# Side-chain changes in an antibody Fv modelled against a RelE/StbE toxin

The target is a RelE/StbE family addiction module toxin, the toxic half of a bacterial toxin–antitoxin pair. The site considered here spans a helical surface, neighbouring strands and a loop, and mixes exposed hydrophobic side chains with charged and polar ones.

Target sequence: MKYSLMYSEKAQKQLNKLDNSMKSKILKYIDQNLFDTDNPKKFGKPLRYNLKGFWRYRVENYRIIVKIEESELVILIVQIDKRDKIYI

Starting antibody Fv: VH: QVQLVQSGAEVKKPGASVKVSCKASGYTSTYYSFNWMRQAPGQGLEWMGWIRRYSGKTTYADKFQGRVTFTLDTSISTAYMELSRLRSDDTAVYYCARMQAPGFYPPDAFDIWGQGTLVTVSS VL: DVVMTQSPLSLPVTLGQPASISCRSSQSLLRVIAPIQLHWYLQKPGQSPQLLIYLVSKRASGVPDRFSGSGSGTDFTLKISRVEAEDVGVYYCMQNRYRPYTFGQGTKLEIK

Backbone model:
């Protein structure tokens, strides 16, 4: 079962603020590993046990935080930022 | 300006194959899909599937699975749709359209369409 | 497959008058955490389709503000506050929540 992939407005804004080199690396990672995947948790880690459904992925010193909704087969990218600035 | 320019009209006999090209030109990222639709004369639009520009991943609508193949030539930013074992009811205008990856605007919709390619299948 | 049903299929309108097109899906398009994936396209005579409204209510670049979209669940509406001659064509709704992606049958808007 394939997951659809969408961005929150916050994550879209964060992506668009990145310099072109880092933006390209993050977009490549998302395209290869998250877009139209049937295994969204591969290579991800759950964020915290109290944040059910939130997963993180690493690209260098950046983190991609998603909400996975299995019942609707949706991955929502909610945040893209340096690891020290991730707050949910 | 992003444009999608398709190859010219084709006339085919039943049982043949057709290959339609769709070239993306202008400034763009590589993070989008080429989607293929067709429109039979006087009819509505039917989605056939997509190919991802960067990864080459494909999805085919079940109706076309086994008859349609999408390919890329990334060096010239061109996608191809090949439909085999043509029947008279494959006569249609075939469109390619772009759907951008999440993180681009507009997301999730076909924001740029090619001009269409008429494929006529007649005996 | 999700069936998208438009009404009316033929919509003759006097210039300057409002127009309204209904689109209904056979399954709810409502999402828990994500936007509703329902879009509108206009195919002008002799042209390829063009994006008009995306994600229910957002106008594509260059689309006049006389076009608006609304709806949720299974029921969606495209409105034109004052129809102009350039609005002639066939309007399609499309969903891409579920595969295959499906279009409505089209609504042909004509000036009467």
């Amino acid at each position: 079962m394939k997951y659809s992939l969408m961005y929150s407005e916050k994550a879209q804004k964060q992506l668009n603020k990145l310099d072109n080199s880092m933006k390209s690396k993050i977009l490549k990672y998302i395209d290869q590993n998250l877009f139209d995947t049937d295994n969204p948790k591969k290579f991800g880690k759950p964020l915290r046990y109290n944040l059910k459904g939130f997963w993180r992925y690493r690209v260098e010193n950046y983190r991609i935080i998603v909400k996975i909704e299995e019942s609707e087969l949706v991955i929502l990218i909610v945040q893209i930022d340096k690891r020290d600035k991730i707050y949910i | 300006q992003v444009q999608l320019v398709q190859s010219g009209a084709e006339v085919k006999k039943p049982g043949a194959s057709v290959k339609v090209s769709c070239k993306a030109s202008g400034y763009t990222s590589t993070y989008y899909s080429f989607n293929w639709m067709r429109q039979a004369p006087g009819q509505g639009l039917e989605w056939m599937g997509w190919i991802r520009r960067y990864s080459g991943k494909t999805t085919y609508a079940d109706k076309f699975q086994g008859r349609v193949t999408f390919t890329l030539d990334t060096s010239i930013s061109t996608a191809y749709m090949e439909l085999s074992r043509l029947r008279s009811d494959d006569t249609a205008v075939y469109y390619c359209a772009r759907m951008q990856a999440p993180g681009f605007y507009p997301p999730d919709a076909f924001d740029i369409w090619g001009q269409g390619t008429l494929v006529t299948v007649s005996s | 497959d999700v069936v998208m049903t438009q009404s009316p299929l033929s919509l003759p309108v006097t210039l300057g008058q409002p127009a309204s097109i209904s689109c209904r899906s056979s399954q709810s398009l409502l999402r828990v955490i994500a936007p509703i994936q329902l879009h509108w396209y206009l195919q002008k005579p002799g042209q390829s389709p063009q994006l008009l409204i995306y994600l229910v209510s957002k106008r594509a670049s260059g689309v006049p503000d006389r076009f608006s979209g609304s709806g949720s669940g299974t029921d969606f509406t495209l409105k034109i506050s004052r129809v102009e001659a350039e609005d002639v064509g066939v309007y399609y709704c499309m969903q891409n929540r579920y595969r295959p992606y499906t279009f409505g049958q089209g609504t042909k808007l004509e000036i009467k």

Nothing here is measured in a laboratory, and every structure and outcome is a computational prediction. Residues are numbered sequentially along each chain, without an antibody numbering scheme. Binder residues carry the label VH or VL, and unlabelled residues belong to the toxin.

In the starting model, CDR-H1 and CDR-H2 cover the region from Leu27 to Asp36, while CDR-H3 reaches Leu5, Met6, Tyr7, Gln12 and Leu27. CDR-L1 lies across the strands bearing Met6, Val74 and Leu76, and arginines in CDR-L3 meet Glu72 and Asp36.

## 1. VL R97S

VL Arg97, in CDR-L3, rests against Glu72 and hydrogen-bonds to its backbone. With serine in its place, the variant ranks about the same, and the starting design remains the parent sequence.

The serine makes no lasting contact, and VL Arg31 loses its hydrogen bond to Ser4. However, CDR-H3 picks up contacts with Gln12, Asn16 and Lys23, which may offset these losses.

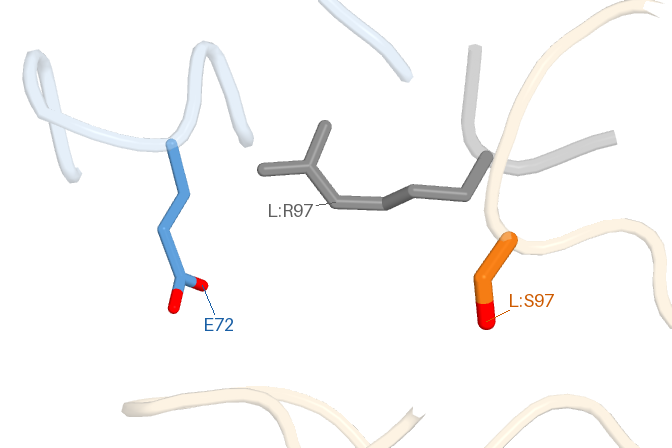
VL R97S beside toxin Glu72, with the old side chain in gray, the new one in orange and the toxin residue in blue. Here and below, any dashes link polar atoms that lie close in one sampled model; some don't hold up in repeat predictions, and the text doesn't count them.

## 2. VH R52E

This change reverses the charge of VH Arg52, a CDR-H2 residue that forms a salt bridge with Asp31 and lies against Phe35. The modelled interaction gets far weaker, and arginine is retained.

The variant cannot be placed reliably on the toxin, so its contacts are unknown. A likely cause is that glutamate removes the salt bridge and brings a repelling negative charge toward Asp31.

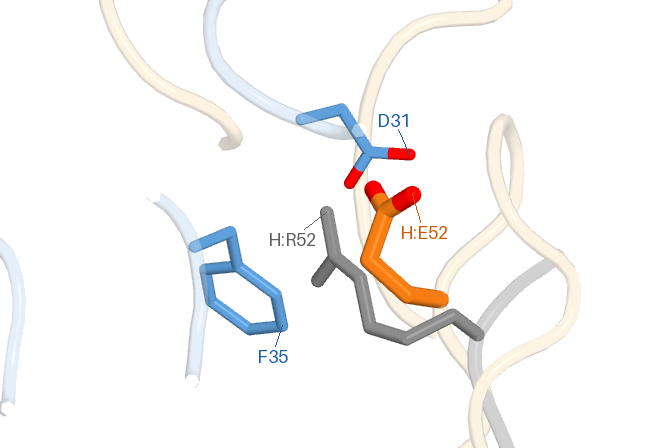
VH R52E with toxin Asp31 and Phe35.

## 3. VH F104Y

In CDR-H3, VH Phe104 touches Leu27, and tyrosine adds a hydroxyl to its ring. This variant is expected to be a stronger binder and becomes the parent sequence.

VH Tyr104 keeps Leu27, reaches Lys23 and hydrogen-bonds through its own backbone to Gln12. VH Asp108 and VL Ala34 both settle against Met6, although VH Tyr54 loses its packing with Asp31. A ring with a polar tip plausibly suits a surface where leucine adjoins lysine, but the surrounding adjustments may also contribute.

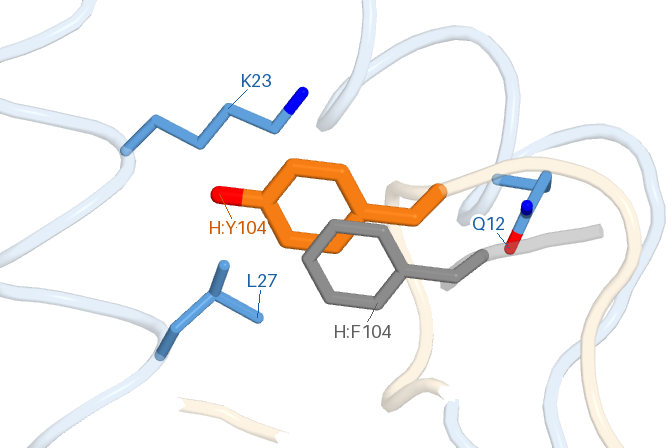
VH F104Y among toxin Gln12, Lys23 and Leu27.

## 4. VH D108N

VH Asp108, the CDR-H3 residue now lying against Met6, is exchanged for its neutral counterpart, asparagine. The variant ranks lower and is set aside.

Asparagine only grazes Leu5 and Met6. Because aspartate has no salt bridge with the toxin to lose, its charge may instead help hold the loop in shape, though the contacts do not establish this.

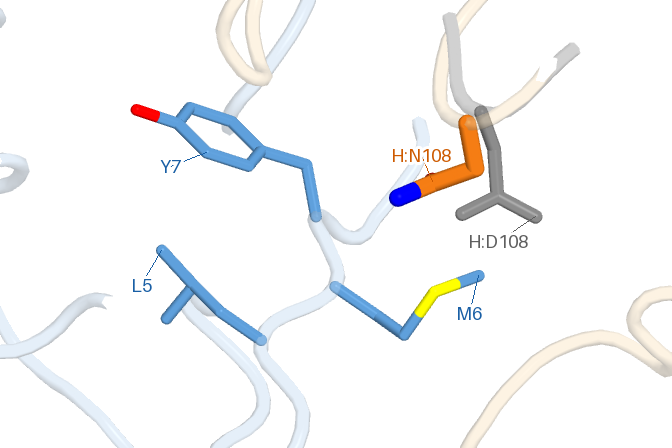
VH D108N near toxin Leu5, Met6 and Tyr7.

## 5. VH P102W

Tryptophan replaces VH Pro102 of CDR-H3, which contacts Tyr7 in the parent sequence. The result is expected to be a weaker binder, so proline stays.

The indole touches Met6 as well as Tyr7, but VH Asp108 leaves Met6 and VH Tyr54 loses a hydrogen bond to Lys28. The added bulk, or the loss of proline's backbone constraint, probably disturbs the fit of nearby residues.

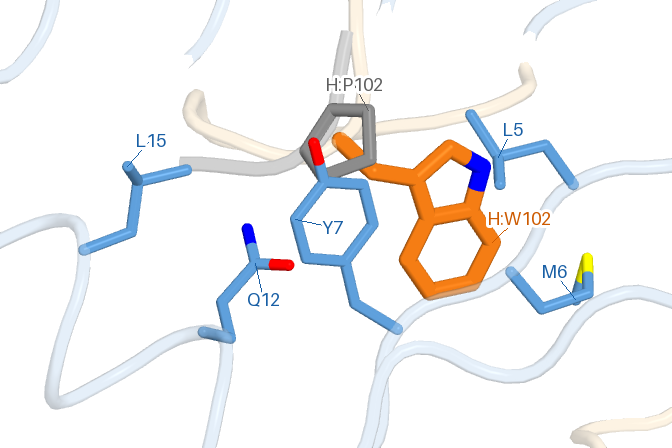
VH P102W with toxin Leu5, Met6, Tyr7, Gln12 and Leu15.

## 6. VH Y104R

VH Tyr104, which lies against Lys23 and Leu27 and makes a backbone hydrogen bond to Gln12, is changed to arginine. The modelled interaction gets weaker, and the parent sequence keeps its tyrosine.

Arginine merely brushes Lys23 and Leu27, and the backbone bond disappears. VH Pro102 gains contact with Phe35 and VH Tyr105 bonds to Gln12, apparently without making up the difference. A flexible, positive side chain is probably a poorer match than an aromatic ring for a leucine flanked by a positive lysine.

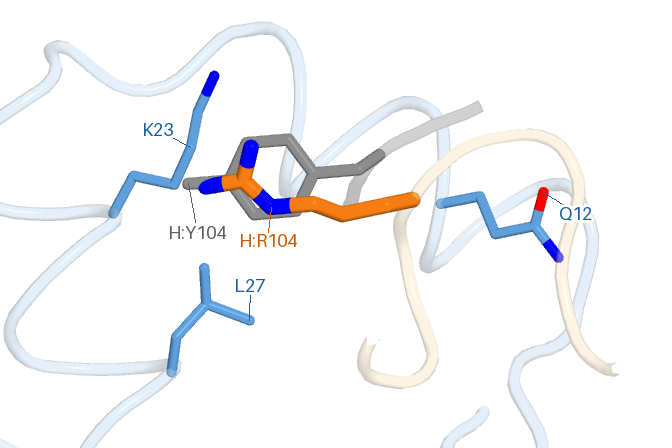
VH Y104R beside toxin Gln12, Lys23 and Leu27.

## 7. VL P35Y

In CDR-L1, VL Pro35 sits against Met6. Tyrosine at this position ranks lower and is not carried forward.

The new ring still meets Met6, but VH Asp108 no longer does, and the hydrogen bond to Gln12 passes from the VH Tyr104 backbone to VH Tyr105. This suggests that a larger residue here unsettles CDR-H3, which shares Met6 with CDR-L1.

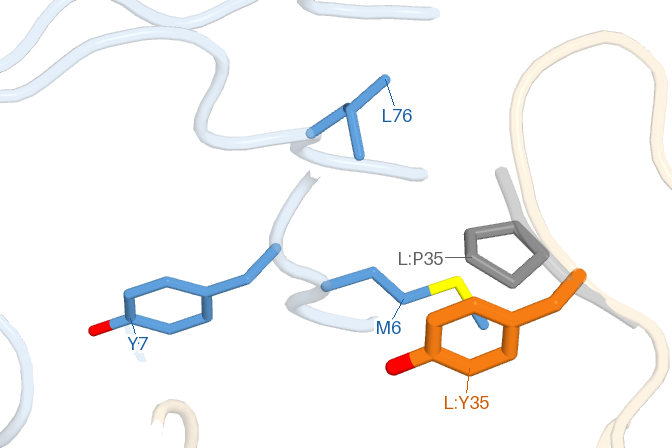
VL P35Y with toxin Met6, Tyr7 and Leu76.

## 8. VH Y105L

VH Tyr105 of CDR-H3 leans on Gln12 and is replaced here by leucine. A weaker binder is expected, and the change is dropped.

Leucine also touches Gln12, so the contacts alone do not explain the result. A flat ring may cover the glutamine amide better than a branched aliphatic group does.

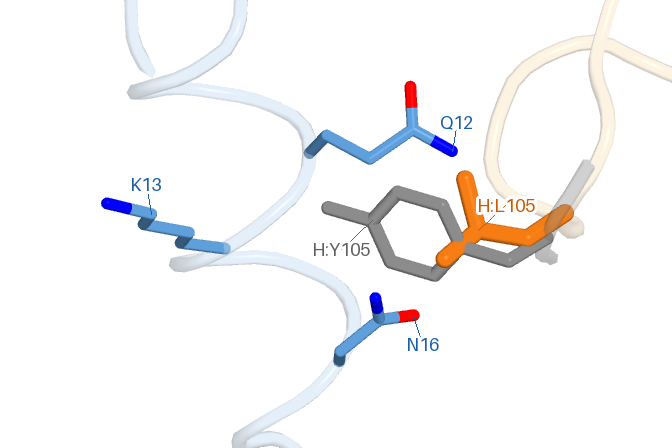
VH Y105L alongside toxin Gln12, Lys13 and Asn16.

## 9. VL L30N

VL Leu30 of CDR-L1 has only a glancing contact with Glu72. Changing it to asparagine leaves the ranking essentially level, and the parent sequence stands.

Asparagine is just as marginally engaged with Glu72. The position seems too peripheral for this difference in polarity to matter.

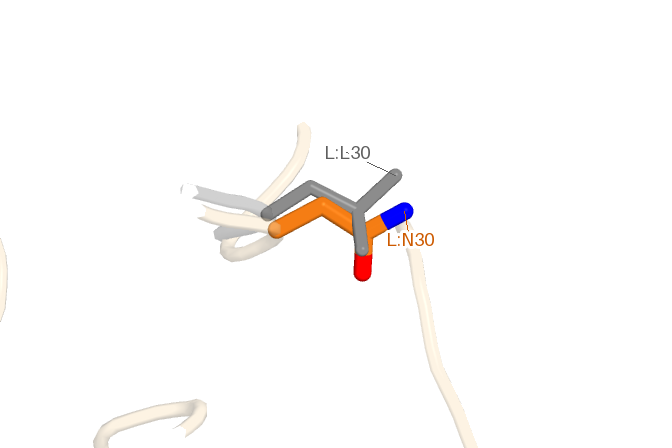
VL L30N, with no toxin residue near enough to be drawn.

## 10. VH Y31W

VH Tyr31 in CDR-H1 lies across Leu27, Lys28 and Asp31, and this variant substitutes the larger tryptophan. The modelled interaction gets stronger, and the change enters the parent sequence.

Tryptophan itself has no persistent contact with the toxin. Instead, its neighbour VH Tyr32 moves against Leu27 and Asp31 and hydrogen-bonds to the Leu27 backbone. Meanwhile, VH Tyr54 gives up its bond to Lys28 and its contact with Gln32, and VH Tyr104 loses its backbone bond to Gln12. The benefit therefore appears indirect, with tryptophan favouring an arrangement in which VH Tyr32 engages the helix.

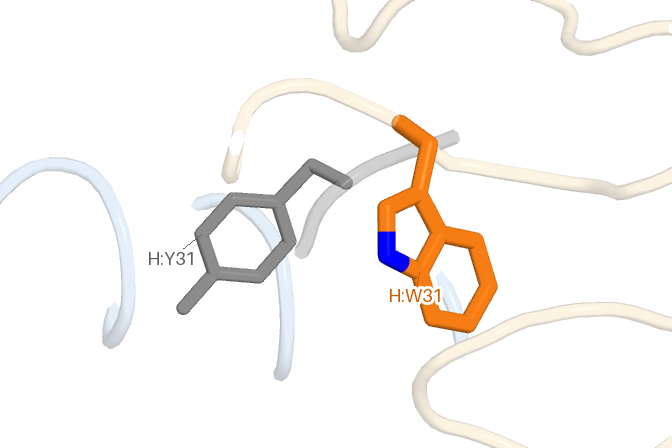
VH Y31W, with the old binder laid onto the new pose and no toxin residue close enough to draw.

## 11. VH P102I

VH Pro102 now touches both Tyr7 and Leu27. Isoleucine, a branched hydrophobic replacement, ranks lower, leaving the parent sequence as it is.

Isoleucine keeps Tyr7 but loses Leu27. VH Tyr32 also loses its hydrogen bond and packing at Leu27 and its packing at Asp31, while VH Trp31 moves onto Ser24, Leu27 and Lys28. Proline in CDR-H3 may thus help support the arrangement of CDR-H1.

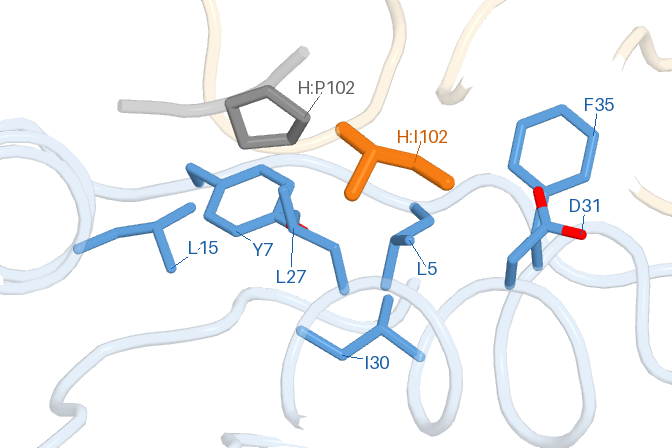
VH P102I with surrounding toxin residues, including Tyr7, Leu15, Leu27 and Phe35.

## 12. VH P102L

Leucine, which branches farther from the backbone than isoleucine, next takes the place of VH Pro102 against Tyr7 and Leu27. It too is expected to give a weaker binder, and proline is kept.

Again the Tyr7 contact survives alone, and VH Tyr32 loses the same interactions as VH Trp31 meets Leu27 and Lys28. VH Lys57 also comes close to the like-charged Lys2. Since tryptophan, isoleucine and leucine all rank below proline, its compact, constrained ring probably matters more than hydrophobic surface.

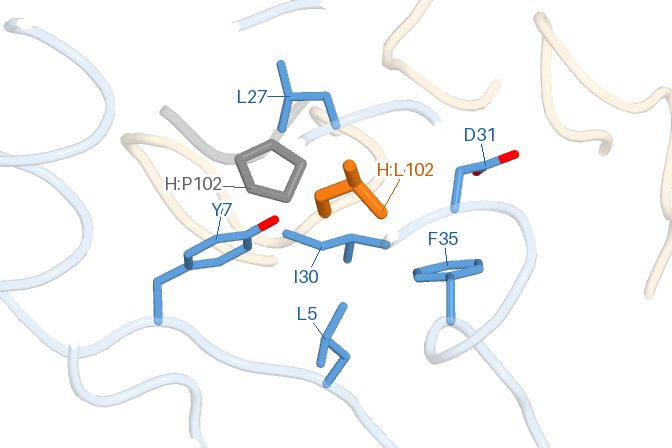
VH P102L, with the old binder laid onto the new pose, near toxin residues including Tyr7, Leu27 and Asp31.

## 13. VH Y54D

VH Tyr54 of CDR-H2 covers Leu27, Lys28 and Asp31, and its backbone hydrogen-bonds to Asp31. With aspartate here, the variant ranks far lower and is discarded.

The prediction yields no dependable arrangement of the complex. Aspartate presumably removes a broad packing surface while placing a negative charge near Asp31, and this variant cannot separate the two effects.

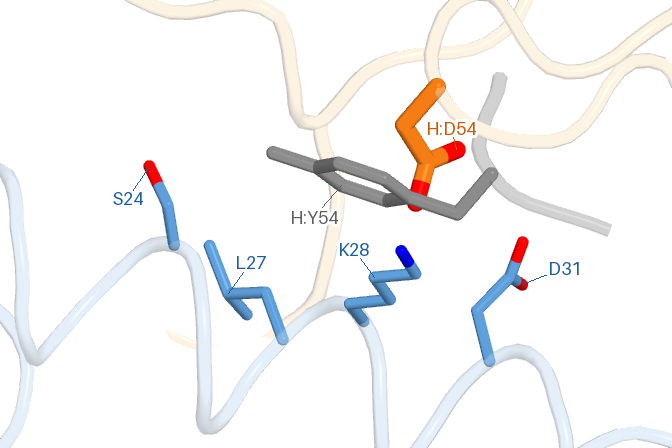
VH Y54D, with the variant laid onto the earlier design's pose, beside toxin Ser24, Leu27, Lys28 and Asp31.

## 14. VL R31S

VL Arg31 in CDR-L1 hydrogen-bonds to Ser4 and is shortened here to serine. The variant ranks higher and is adopted as the parent sequence.

Serine hydrogen-bonds to Glu72. VL Arg97 takes over the bond to Ser4, contacts Met6 and bonds to the Glu72 backbone, while VH Ser55 loses a hydrogen bond to Asp31. The smaller residue may make room for VL Arg97 and ease repulsion between neighbouring arginines.

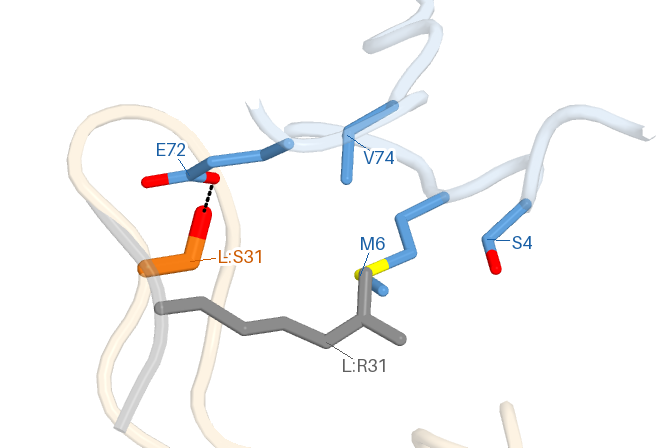
VL R31S with toxin Ser4, Met6, Glu72 and Val74.

## 15. VH W31F

VH Trp31, which has no stable contact with the toxin, is reduced to phenylalanine. The modelled interaction gets weaker, so tryptophan remains.

Phenylalanine likewise stays off the toxin. Elsewhere, VH Tyr104 loses Lys23, VH Pro107 loses Gln12, and a salt bridge between VL Lys58 and Glu9 breaks, although VH Tyr54 gains Ser24 and VH Ser55 bonds to Asp31. The larger indole may help position the loops, but the contacts do not show how.

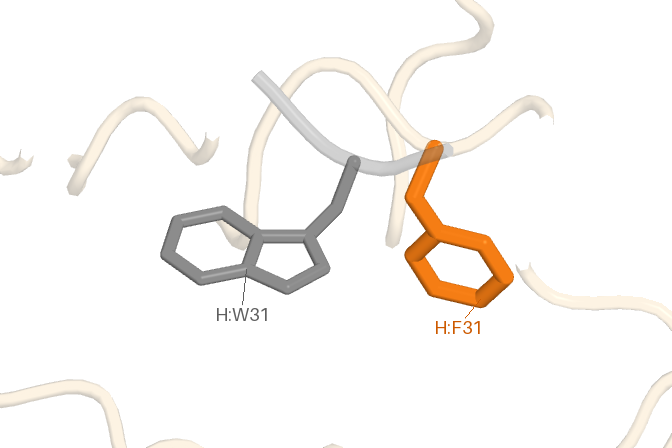
VH W31F, with no toxin residue within drawing range.

## The resulting design and what the predictions favour

The best design combines VH F104Y, VH Y31W and VL R31S, and is expected to be a much stronger binder than the starting Fv.

Final sequence: VH: QVQLVQSGAEVKKPGASVKVSCKASGYTSTWYSFNWMRQAPGQGLEWMGWIRRYSGKTTYADKFQGRVTFTLDTSISTAYMELSRLRSDDTAVYYCARMQAPGYYPPDAFDIWGQGTLVTVSS VL: DVVMTQSPLSLPVTLGQPASISCRSSQSLLSVIAPIQLHWYLQKPGQSPQLLIYLVSKRASGVPDRFSGSGSGTDFTLKISRVEAEDVGVYYCMQNRYRPYTFGQGTKLEIK

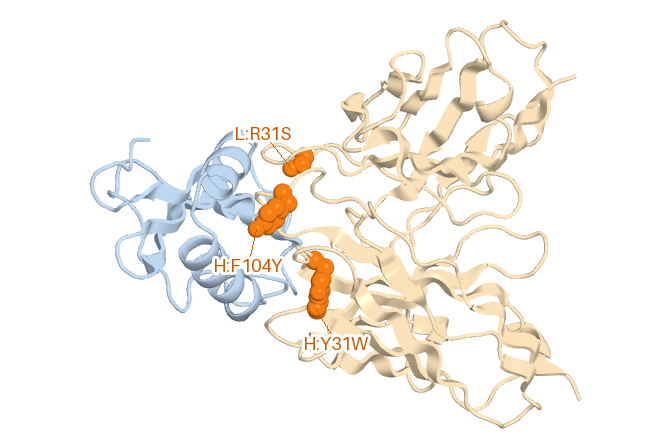
The whole final complex, with the toxin in pale blue, the binder in pale orange and the side chains that differ from the start as orange spheres.

Around Leu27 and Asp31, the predictions favour aromatic packing joined to a complementary charge. VH Tyr32 and VH Tyr54 cover the helix, and VH Arg52 pairs with Asp31. Tryptophan is preferred at VH position 31, apparently for its effect on other residues. In CDR-H3, the preferred residues are a compact proline at VH 102 against Tyr7, Leu15 and Leu27, tyrosines at VH 104 and 105 against Lys23 and Gln12 respectively, and aspartate over asparagine at VH 108.

Near the strands, the models favour a small polar residue at VL 31, with VL Arg97 spanning Ser4, Met6 and Glu72, although that arginine appears dispensable in the starting design. The modelled interface also includes VH Trp50 against Phe35 and Asp36, VL Ile33 against Val74 and Leu76, and salt bridges from VL Lys58 to Glu9 and VL Arg99 to Asp36. No variant alters these last positions, so their preferences are untested.

The predictions argue most strongly against acidic replacements facing Asp31. They also disfavour larger residues in place of VH Pro102 or VL Pro35, and the loss of an aromatic ring at VH 104 or 105. Because each favourable change also rearranges other contacts, a side chain is best judged by its effect on the whole modelled interface.